# An antibody Fv against a Chloroflexota pentapeptide repeat protein

## The starting design

The starting design was an antibody Fv set against a pentapeptide repeat-containing protein from a Chloroflexota bacterium. All structures and outcomes here are computed predictions, plausible but untested by experiment.

Target: MWAHMIATTMLKTIPSDQALKRLSVGKPINTMWVTGLLNLDPLTVSRWLCGEDMRGIYQPIVIRGCYLDALDLARRTFYDRVELVDCRIERARFERAYFYTSLLIEDCVFKGDFSGQQMQSEGPIVFHNTVFTGYVDFSGATLRDDVNFLDVCFYGGTNLLYEMRDHCPERLGREVILRGCRFRSADVPDGLDTVRLGITPFLQSDSGRPES

Starting Fv: VH: QVQLQQSDAELVKPGASVKISCKASGYDFKYHYLHWAKQKPEQGLEWIGYIFPLLDETKYNEKFKGKATLTADKSSSTAYMQLNSLTSEDSAVYFCKRRSRSHWGQGTTLTVSS VL: DIQMTQSPASLSVSVGETVTITCRASENILNQLAWYQQKQGKSPQLLVYAADRLEDGVPSRFSGSGSGTQYSLKINSLQSEDFGSYYCQHEVSPPLTFGGGTRLEIK

Predicted complex (target, then binder):
Amino acid sequence: MWAHMIATTMLKTIPSDQALKRLSVGKPINTMWVTGLLNLDPLTVSRWLCGEDMRGIYQPIVIRGCYLDALDLARRTFYDRVELVDCRIERARFERAYFYTSLLIEDCVFKGDFSGQQMQSEGPIVFHNTVFTGYVDFSGATLRDDVNFLDVCFYGGTNLLYEMRDHCPERLGREVILRGCRFRSADVPDGLDTVRLGITPFLQSDSGRPES
Amino acid sequence: QVQLQQSDAELVKPGASVKISCKASGYDFKYHYLHWAKQKPEQGLEWIGYIFPLLDETKYNEKFKGKATLTADKSSSTAYMQLNSLTSEDSAVYFCKRRSRSHWGQGTTLTVSS
Amino acid sequence: DIQMTQSPASLSVSVGETVTITCRASENILNQLAWYQQKQGKSPQLLVYAADRLEDGVPSRFSGSGSGTQYSLKINSLQSEDFGSYYCQHEVSPPLTFGGGTRLEIK
């Protein structure tokens, strides 16, 4: 699927502020190179709850077939769906993001790190047919509905399997669904039933690209 | 509030086919696995299979391959189970069930009578 | 396929008694086990997931325990509304088989 993505030099560019105008009226961004930081602050509605500004976004965030220099979802609350489909993303921040309805990441390549520290969800999350070349951090994440990782490759490493473990060391939390996922062997806790859990370990290359 | 509304009871003749529906509301239908189960009178529950509507992916208990076909219509948030070549052994209550939080439909009674 | 053997098949008990229902799996199911209650003519309702986690809204007199191949559901101080059928189900890998059920009758 991703293989049909037009090379970056063939995509028309759009500045992030113009891309935001489409999102502000509930329209998707399609088949563009979004240059600069896609900062969603202009879409936020200030609403204080328990001493915190939720920084809520009520429009759907739908981005398809795009190349993104930087996507910043951090510290915002998304009340409608968030969908990234067939995208190439250089940098992404998801830390402390709150997803009420759903998050879909499908046919994507993340070229830099995925910062998901303390992200939260009430609705389902789906990662499908997606490659992470940077480190994927789920420290402190609280994901309250099904979290699906389907045909996902964690080439840059991840703490996912340590963060999503049950207090029983052989298993993951009930909400975690894995199928066809590749993990670096160093990121797989001892004692997991990798065959039943759909985990395919691999060894880090000696090409001089260690995690640290 | 999550709800799964199943179609009405069916009375059919042997050899026929039937299509049972399960309409979802209160959640985003395409992002959740939906399971089906069979319960005969005075017997336990049998798992039939599931569908994941986002991907149109199905998995069947081998016992029900060829008997049951699971489909979903994302636009109407409705899942379907078609049962073919009905016999009296197919007389049962059939349930749909969402995996997350295990919400169940009310059940659909199928009676296969000659 | 993983077989689930549930016992007893039926029980007659009085309000206030403590009941224990067991499920044995034919292989390790990694605590991925759910318990359901089904009232006559109704659909099943989730009581316990992940072997020992109580679903929201379920009375604390219900509890689950076990590991490996051996699991139990316990009902302390049985109430009149607790009669009905109880089922276990593993959630490890398809087919997601159920136990044979336990019919709980109130004297």

Numbering is sequential along each chain. The heavy chain lay across the target's strands, with Y31, Y33, F52, L54 and L55 against a largely nonpolar surface and E57 paired with target R179. Heavy-chain H32, R99 and S100 met an acidic target loop at D145 and D146. The light chain faced the target arginines R171, R174 and R196.

Each design was built from, and compared with, the best so far, called the incumbent.

## The heavy-chain CDR-H1 and CDR-H3 loops

Heavy-chain Y31I was predicted to weaken binding greatly. The tyrosine had hydrogen-bonded to target E83 while its ring rested against S102, L104, P124 and V126. The variant could not be placed reliably, but isoleucine is shorter and has no polar tip, so it probably could not reach or satisfy E83.

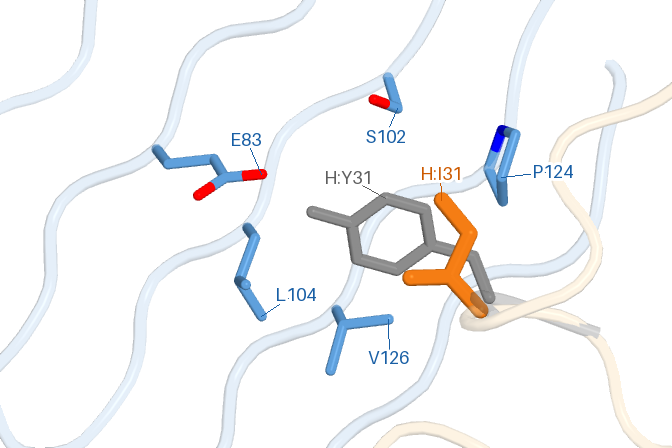
Heavy-chain Y31I near target E83, L104 and V126, with the old side chain gray, the new one orange and target residues blue. In every panel, a dashed line is a polar contact in that particular model; the text counts only contacts that most of the models share.

Heavy-chain S100R came out weaker than the incumbent in predicted binding. The serine had hydrogen-bonded to target D145, and the arginine variant gave no dependable pose. A positive charge might seem suited to an acidic loop, but the site may have needed a short hydrogen-bonding group.

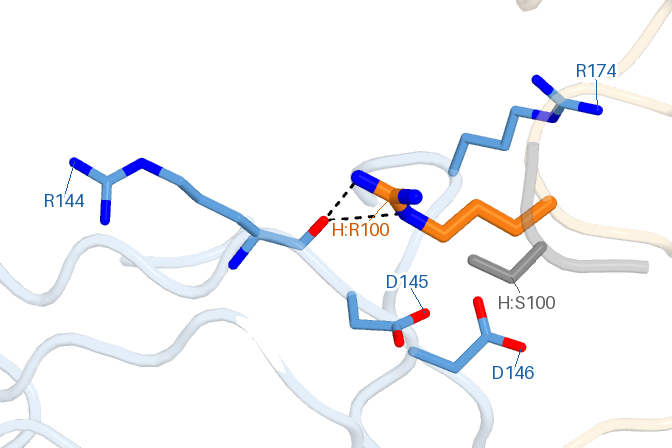
Heavy-chain S100R with target R144, D145, D146 and R174.

## Around target R171 and D145

The Fv bearing light-chain A50P was modelled to engage the target less tightly than the incumbent. This CDR-L2 alanine had only grazed target R171, and the variant's placement was uncertain. So slight a contact explains little, though proline may have strained the loop's backbone.

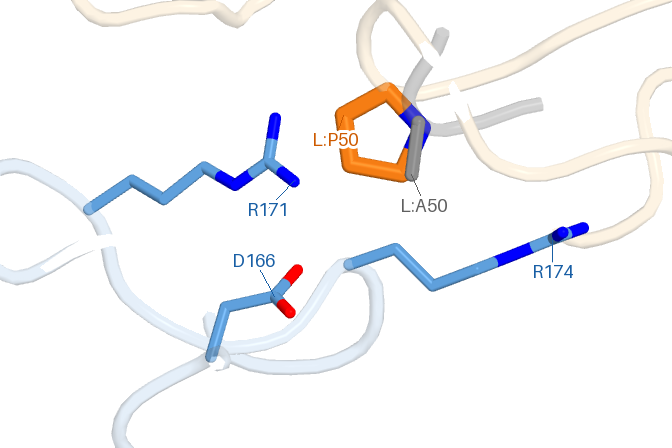
Light-chain A50P with target D166, R171 and R174.

Given heavy-chain S100A, the design was expected to fall short of the incumbent in binding. Alanine lacks the hydroxyl that had bonded to target D145, and no trustworthy pose emerged. Smallness alone was apparently not enough.

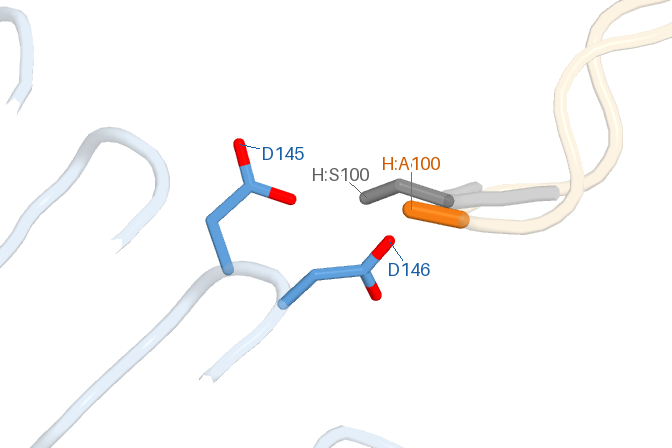
Heavy-chain S100A with target D145 and D146.

The predicted effect of light-chain N31D was weaker binding. This CDR-L1 asparagine had lain against target R171 and hydrogen-bonded to it through the backbone. Aspartate could in principle pair with arginine, but the model settled on no clear arrangement, leaving the loss unexplained.

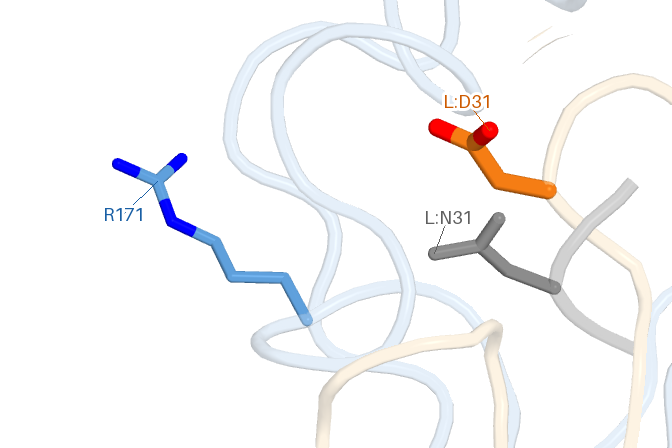
Light-chain N31D with target R171.

## Target D145, D146 and R174

Heavy-chain H32Y was predicted to strengthen binding greatly. Like the histidine, the tyrosine touched target P124 and hydrogen-bonded to D145, but it also lay against D145 and D146. Heavy-chain S100 gained a bond to D146, while heavy-chain R99 lost its salt bridge there and heavy-chain Y31 its bond to E83. The larger ring probably seated the acidic loop better, and this design became the incumbent.

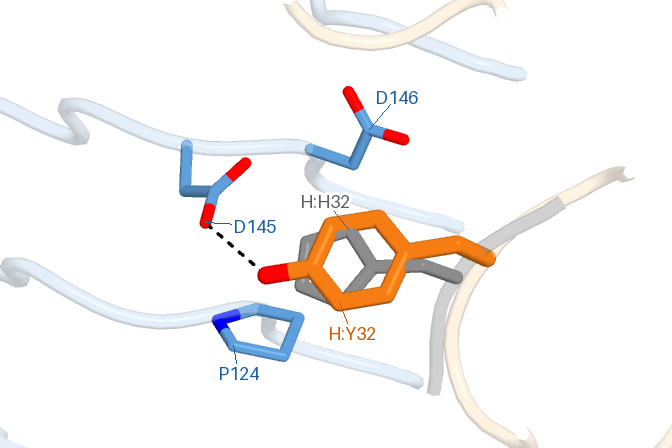
Heavy-chain H32Y with target P124, D145 and D146.

Heavy-chain R99S+R101F with light-chain E91S was stronger than the incumbent in predicted binding. Heavy-chain R99 had bonded to the backbone of target R174 but held a like charge close to it; S99 instead bonded to D146. Heavy-chain R101 had only brushed target R144, whereas F101 lay against R174 and E175. Light-chain S91 gave up the glutamate's salt bridge to R174 and touched E175.

The pose shifted. Heavy-chain S100 gained backbone bonds to target D146 and R174, and heavy-chain Y31 recovered E83, while the light chain lost some contacts with D166 and R196. Less charge crowding may have helped, though no single change can be credited. The set was carried forward together.

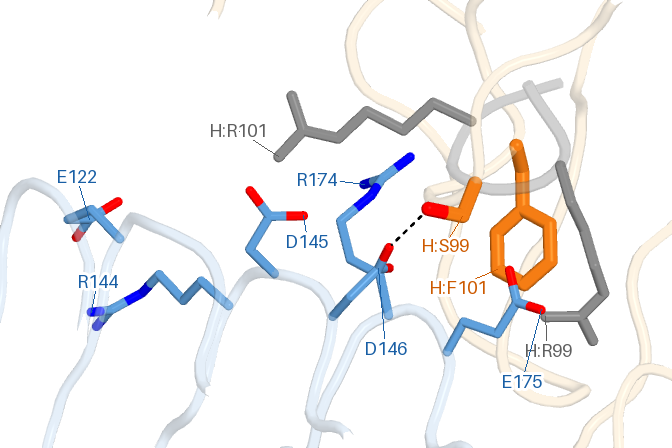
Heavy-chain R99S+R101F with target D145, D146, R174 and E175.

## The light-chain loops and CDR-H2

The Fv bearing heavy-chain E57D and light-chain L30I+A50N was modelled to bind less tightly than the incumbent. Heavy-chain D57 kept the salt bridge to target R179 but no longer lay along it. Light-chain L30 had nestled against target M164, R165 and L192, whereas isoleucine only skimmed L192 and L197. Light-chain N50 added a bond to the backbone of R174, but light-chain D52 lost its bond to H167. Looser packing is a plausible cause, although the changes were not separated.

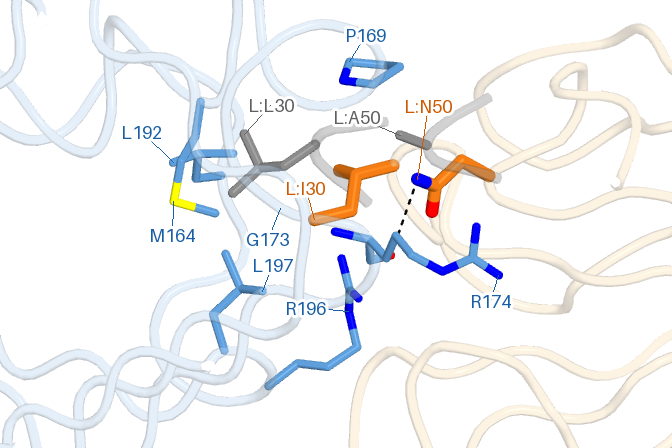
Light-chain L30I+A50N with target M164, R174, L192 and L197.

Given light-chain A50E, the design was expected to roughly equal the incumbent in binding. The alanine had been in faint contact with target H167, G173 and R174. Glutamate lay against G173 and R174 and bonded to H167 through its backbone, but formed no salt bridge. The added contact brought no clear benefit, and alanine stayed.

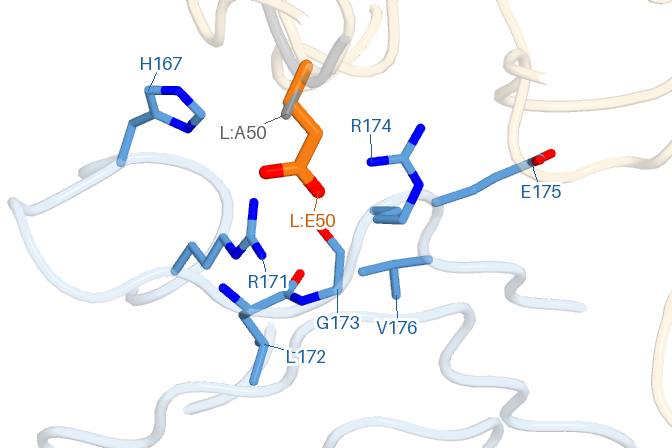
Light-chain A50E with target H167, G173 and R174.

The computed effect of light-chain Q32T was much weaker binding. The glutamine had reached target M164 and V176 and hydrogen-bonded to the V176 backbone. Threonine made no lasting contact, and the bonds from light-chain D52 to H167 and from the heavy-chain S100 backbone to D146 also disappeared. Glutamine's length and amide probably anchored this region.

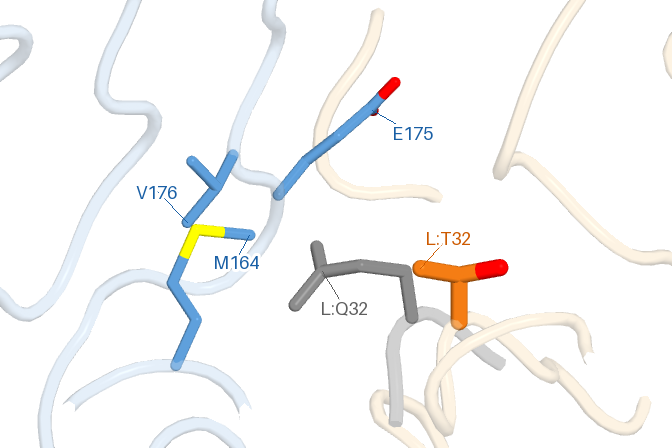
Light-chain Q32T with target M164, E175 and V176.

## Heavy-chain contacts with the acidic loop

Heavy-chain S100H was predicted to weaken binding sharply. By now the serine bonded to target D145 and D146 through its side chain, and to D146 and R174 through its backbone. Histidine lost all of these and met only E175. Together with the arginine and alanine results, this suggested a need for both small size and a hydroxyl.

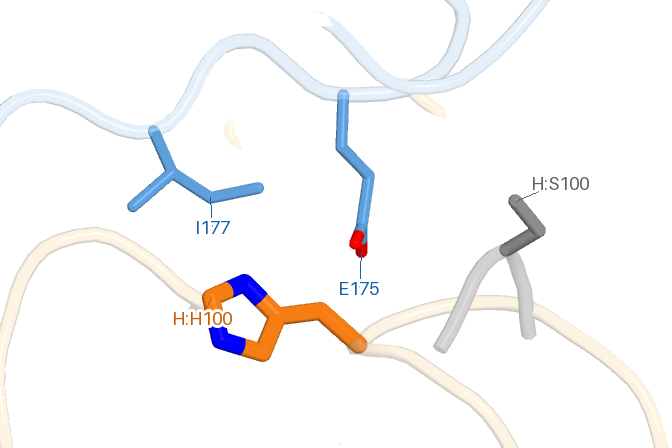
Heavy-chain S100H with target E175 and I177, the old binder laid onto the new pose.

Heavy-chain Y32H, restoring the original residue, was weaker than the incumbent in modelled binding. Both side chains touched target P124 and D145 and hydrogen-bonded to D145, but with histidine the heavy-chain S100 backbone lost its bond to D146. Tyrosine's advantage may therefore have lain partly in supporting the neighbouring CDR-H3 contacts.

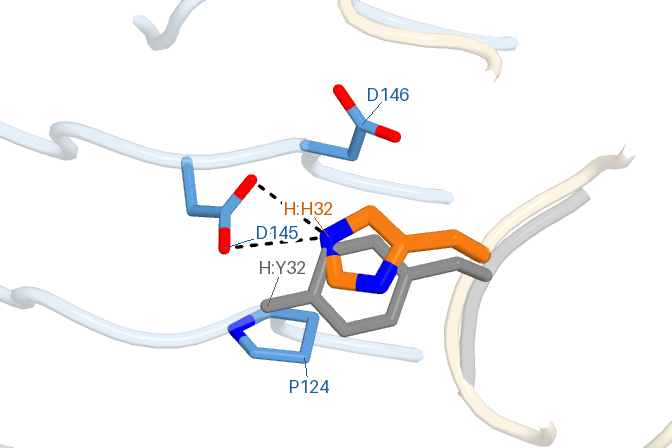
Heavy-chain Y32H with target P124, D145 and D146.

## Target H167 and the strand surface

The Fv bearing light-chain N31F was predicted to engage the target more tightly than the incumbent. In the shifted pose, the asparagine had hydrogen-bonded to target H167 and the M164 backbone. Phenylalanine gave up both bonds but stayed against H167. Heavy-chain Y31 regained contact with L104, and light-chain R53 no longer sat near the like charge of R171. Ring-to-ring contact may have been worth more than the polar bonds, and this design became the incumbent.

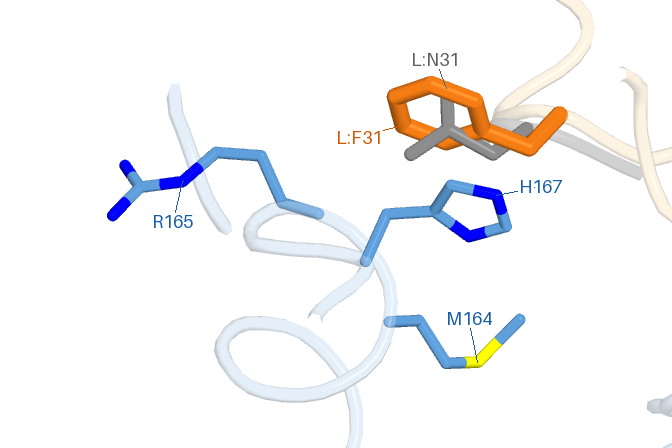
Light-chain N31F with target M164, R165 and H167.

Given heavy-chain L55Y, binding was expected to stay about level with the incumbent's. This CDR-H2 leucine had rested on target H128. Tyrosine hydrogen-bonded to E106 and H128 and reached L150, but heavy-chain Y31 lost touch with L104. Gains and losses may have cancelled, and leucine was kept.

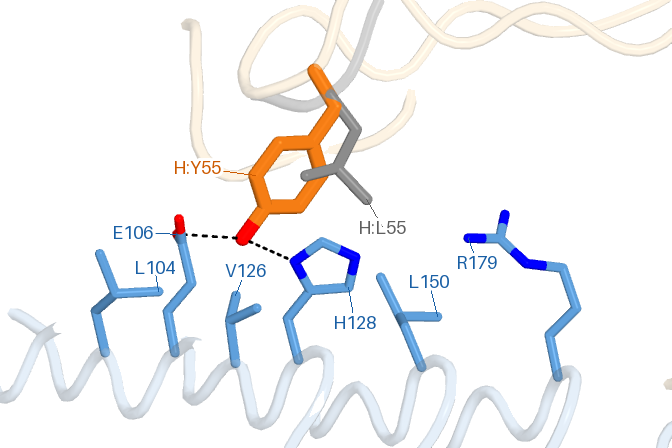
Heavy-chain L55Y with target L104, E106, H128 and L150.

The predicted effect of heavy-chain Y31K was binding neither stronger nor weaker. Lysine lost the ring's contacts with target L104, P124 and V126, but formed a salt bridge with E83 and a hydrogen bond to S102. Unlike isoleucine, tested in the starting design, it offered a long reach and a polar end, which probably compensated. Tyrosine remained.

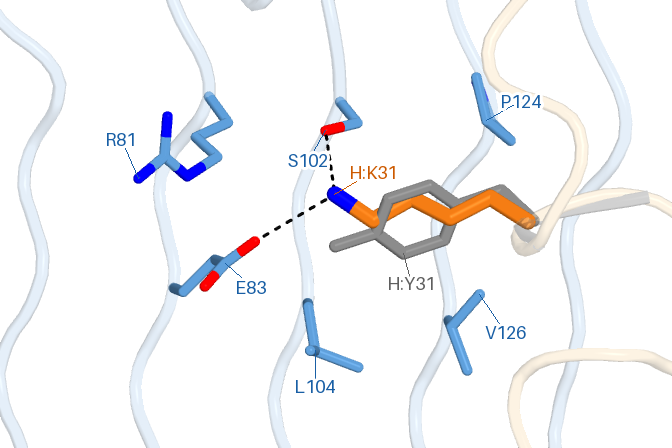
Heavy-chain Y31K with target E83, S102, L104, P124 and V126.

## The resulting Fv

The best design carried heavy-chain H32Y+R99S+R101F and light-chain N31F+E91S. It was predicted to bind far better than the start, with a confidently modelled interface.

Final Fv: VH: QVQLQQSDAELVKPGASVKISCKASGYDFKYYYLHWAKQKPEQGLEWIGYIFPLLDETKYNEKFKGKATLTADKSSSTAYMQLNSLTSEDSAVYFCKRSSFSHWGQGTTLTVSS VL: DIQMTQSPASLSVSVGETVTITCRASENILFQLAWYQQKQGKSPQLLVYAADRLEDGVPSRFSGSGSGTQYSLKINSLQSEDFGSYYCQHSVSPPLTFGGGTRLEIK

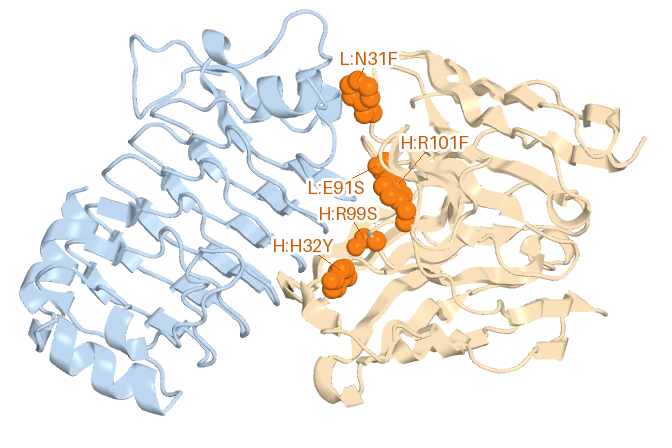
The whole final complex, with the target pale blue, the Fv pale orange and side chains that differ from the start as orange spheres.

## What this target wants from a binder

The predictions favored small hydroxyl-bearing serine at heavy-chain 100 and tyrosine at heavy-chain 32, both holding the target's D145–D146 loop. They also favored heavy-chain S99 and F101 with light-chain S91, as a set, around target D146, R174 and E175. Heavy-chain 31 appeared to need a long, polar-tipped side chain reaching E83, either tyrosine or lysine. On the light chain, they favored glutamine at 32 to reach the V176 backbone and phenylalanine at 31 against H167.

They disfavored arginine, alanine or histidine at heavy-chain 100 and isoleucine at heavy-chain 31, along with light-chain D31, T32 and P50, and heavy-chain E57D combined with light-chain L30I+A50N. Extra contacts from heavy-chain Y55 or light-chain E50 were tolerated but brought no predicted gain.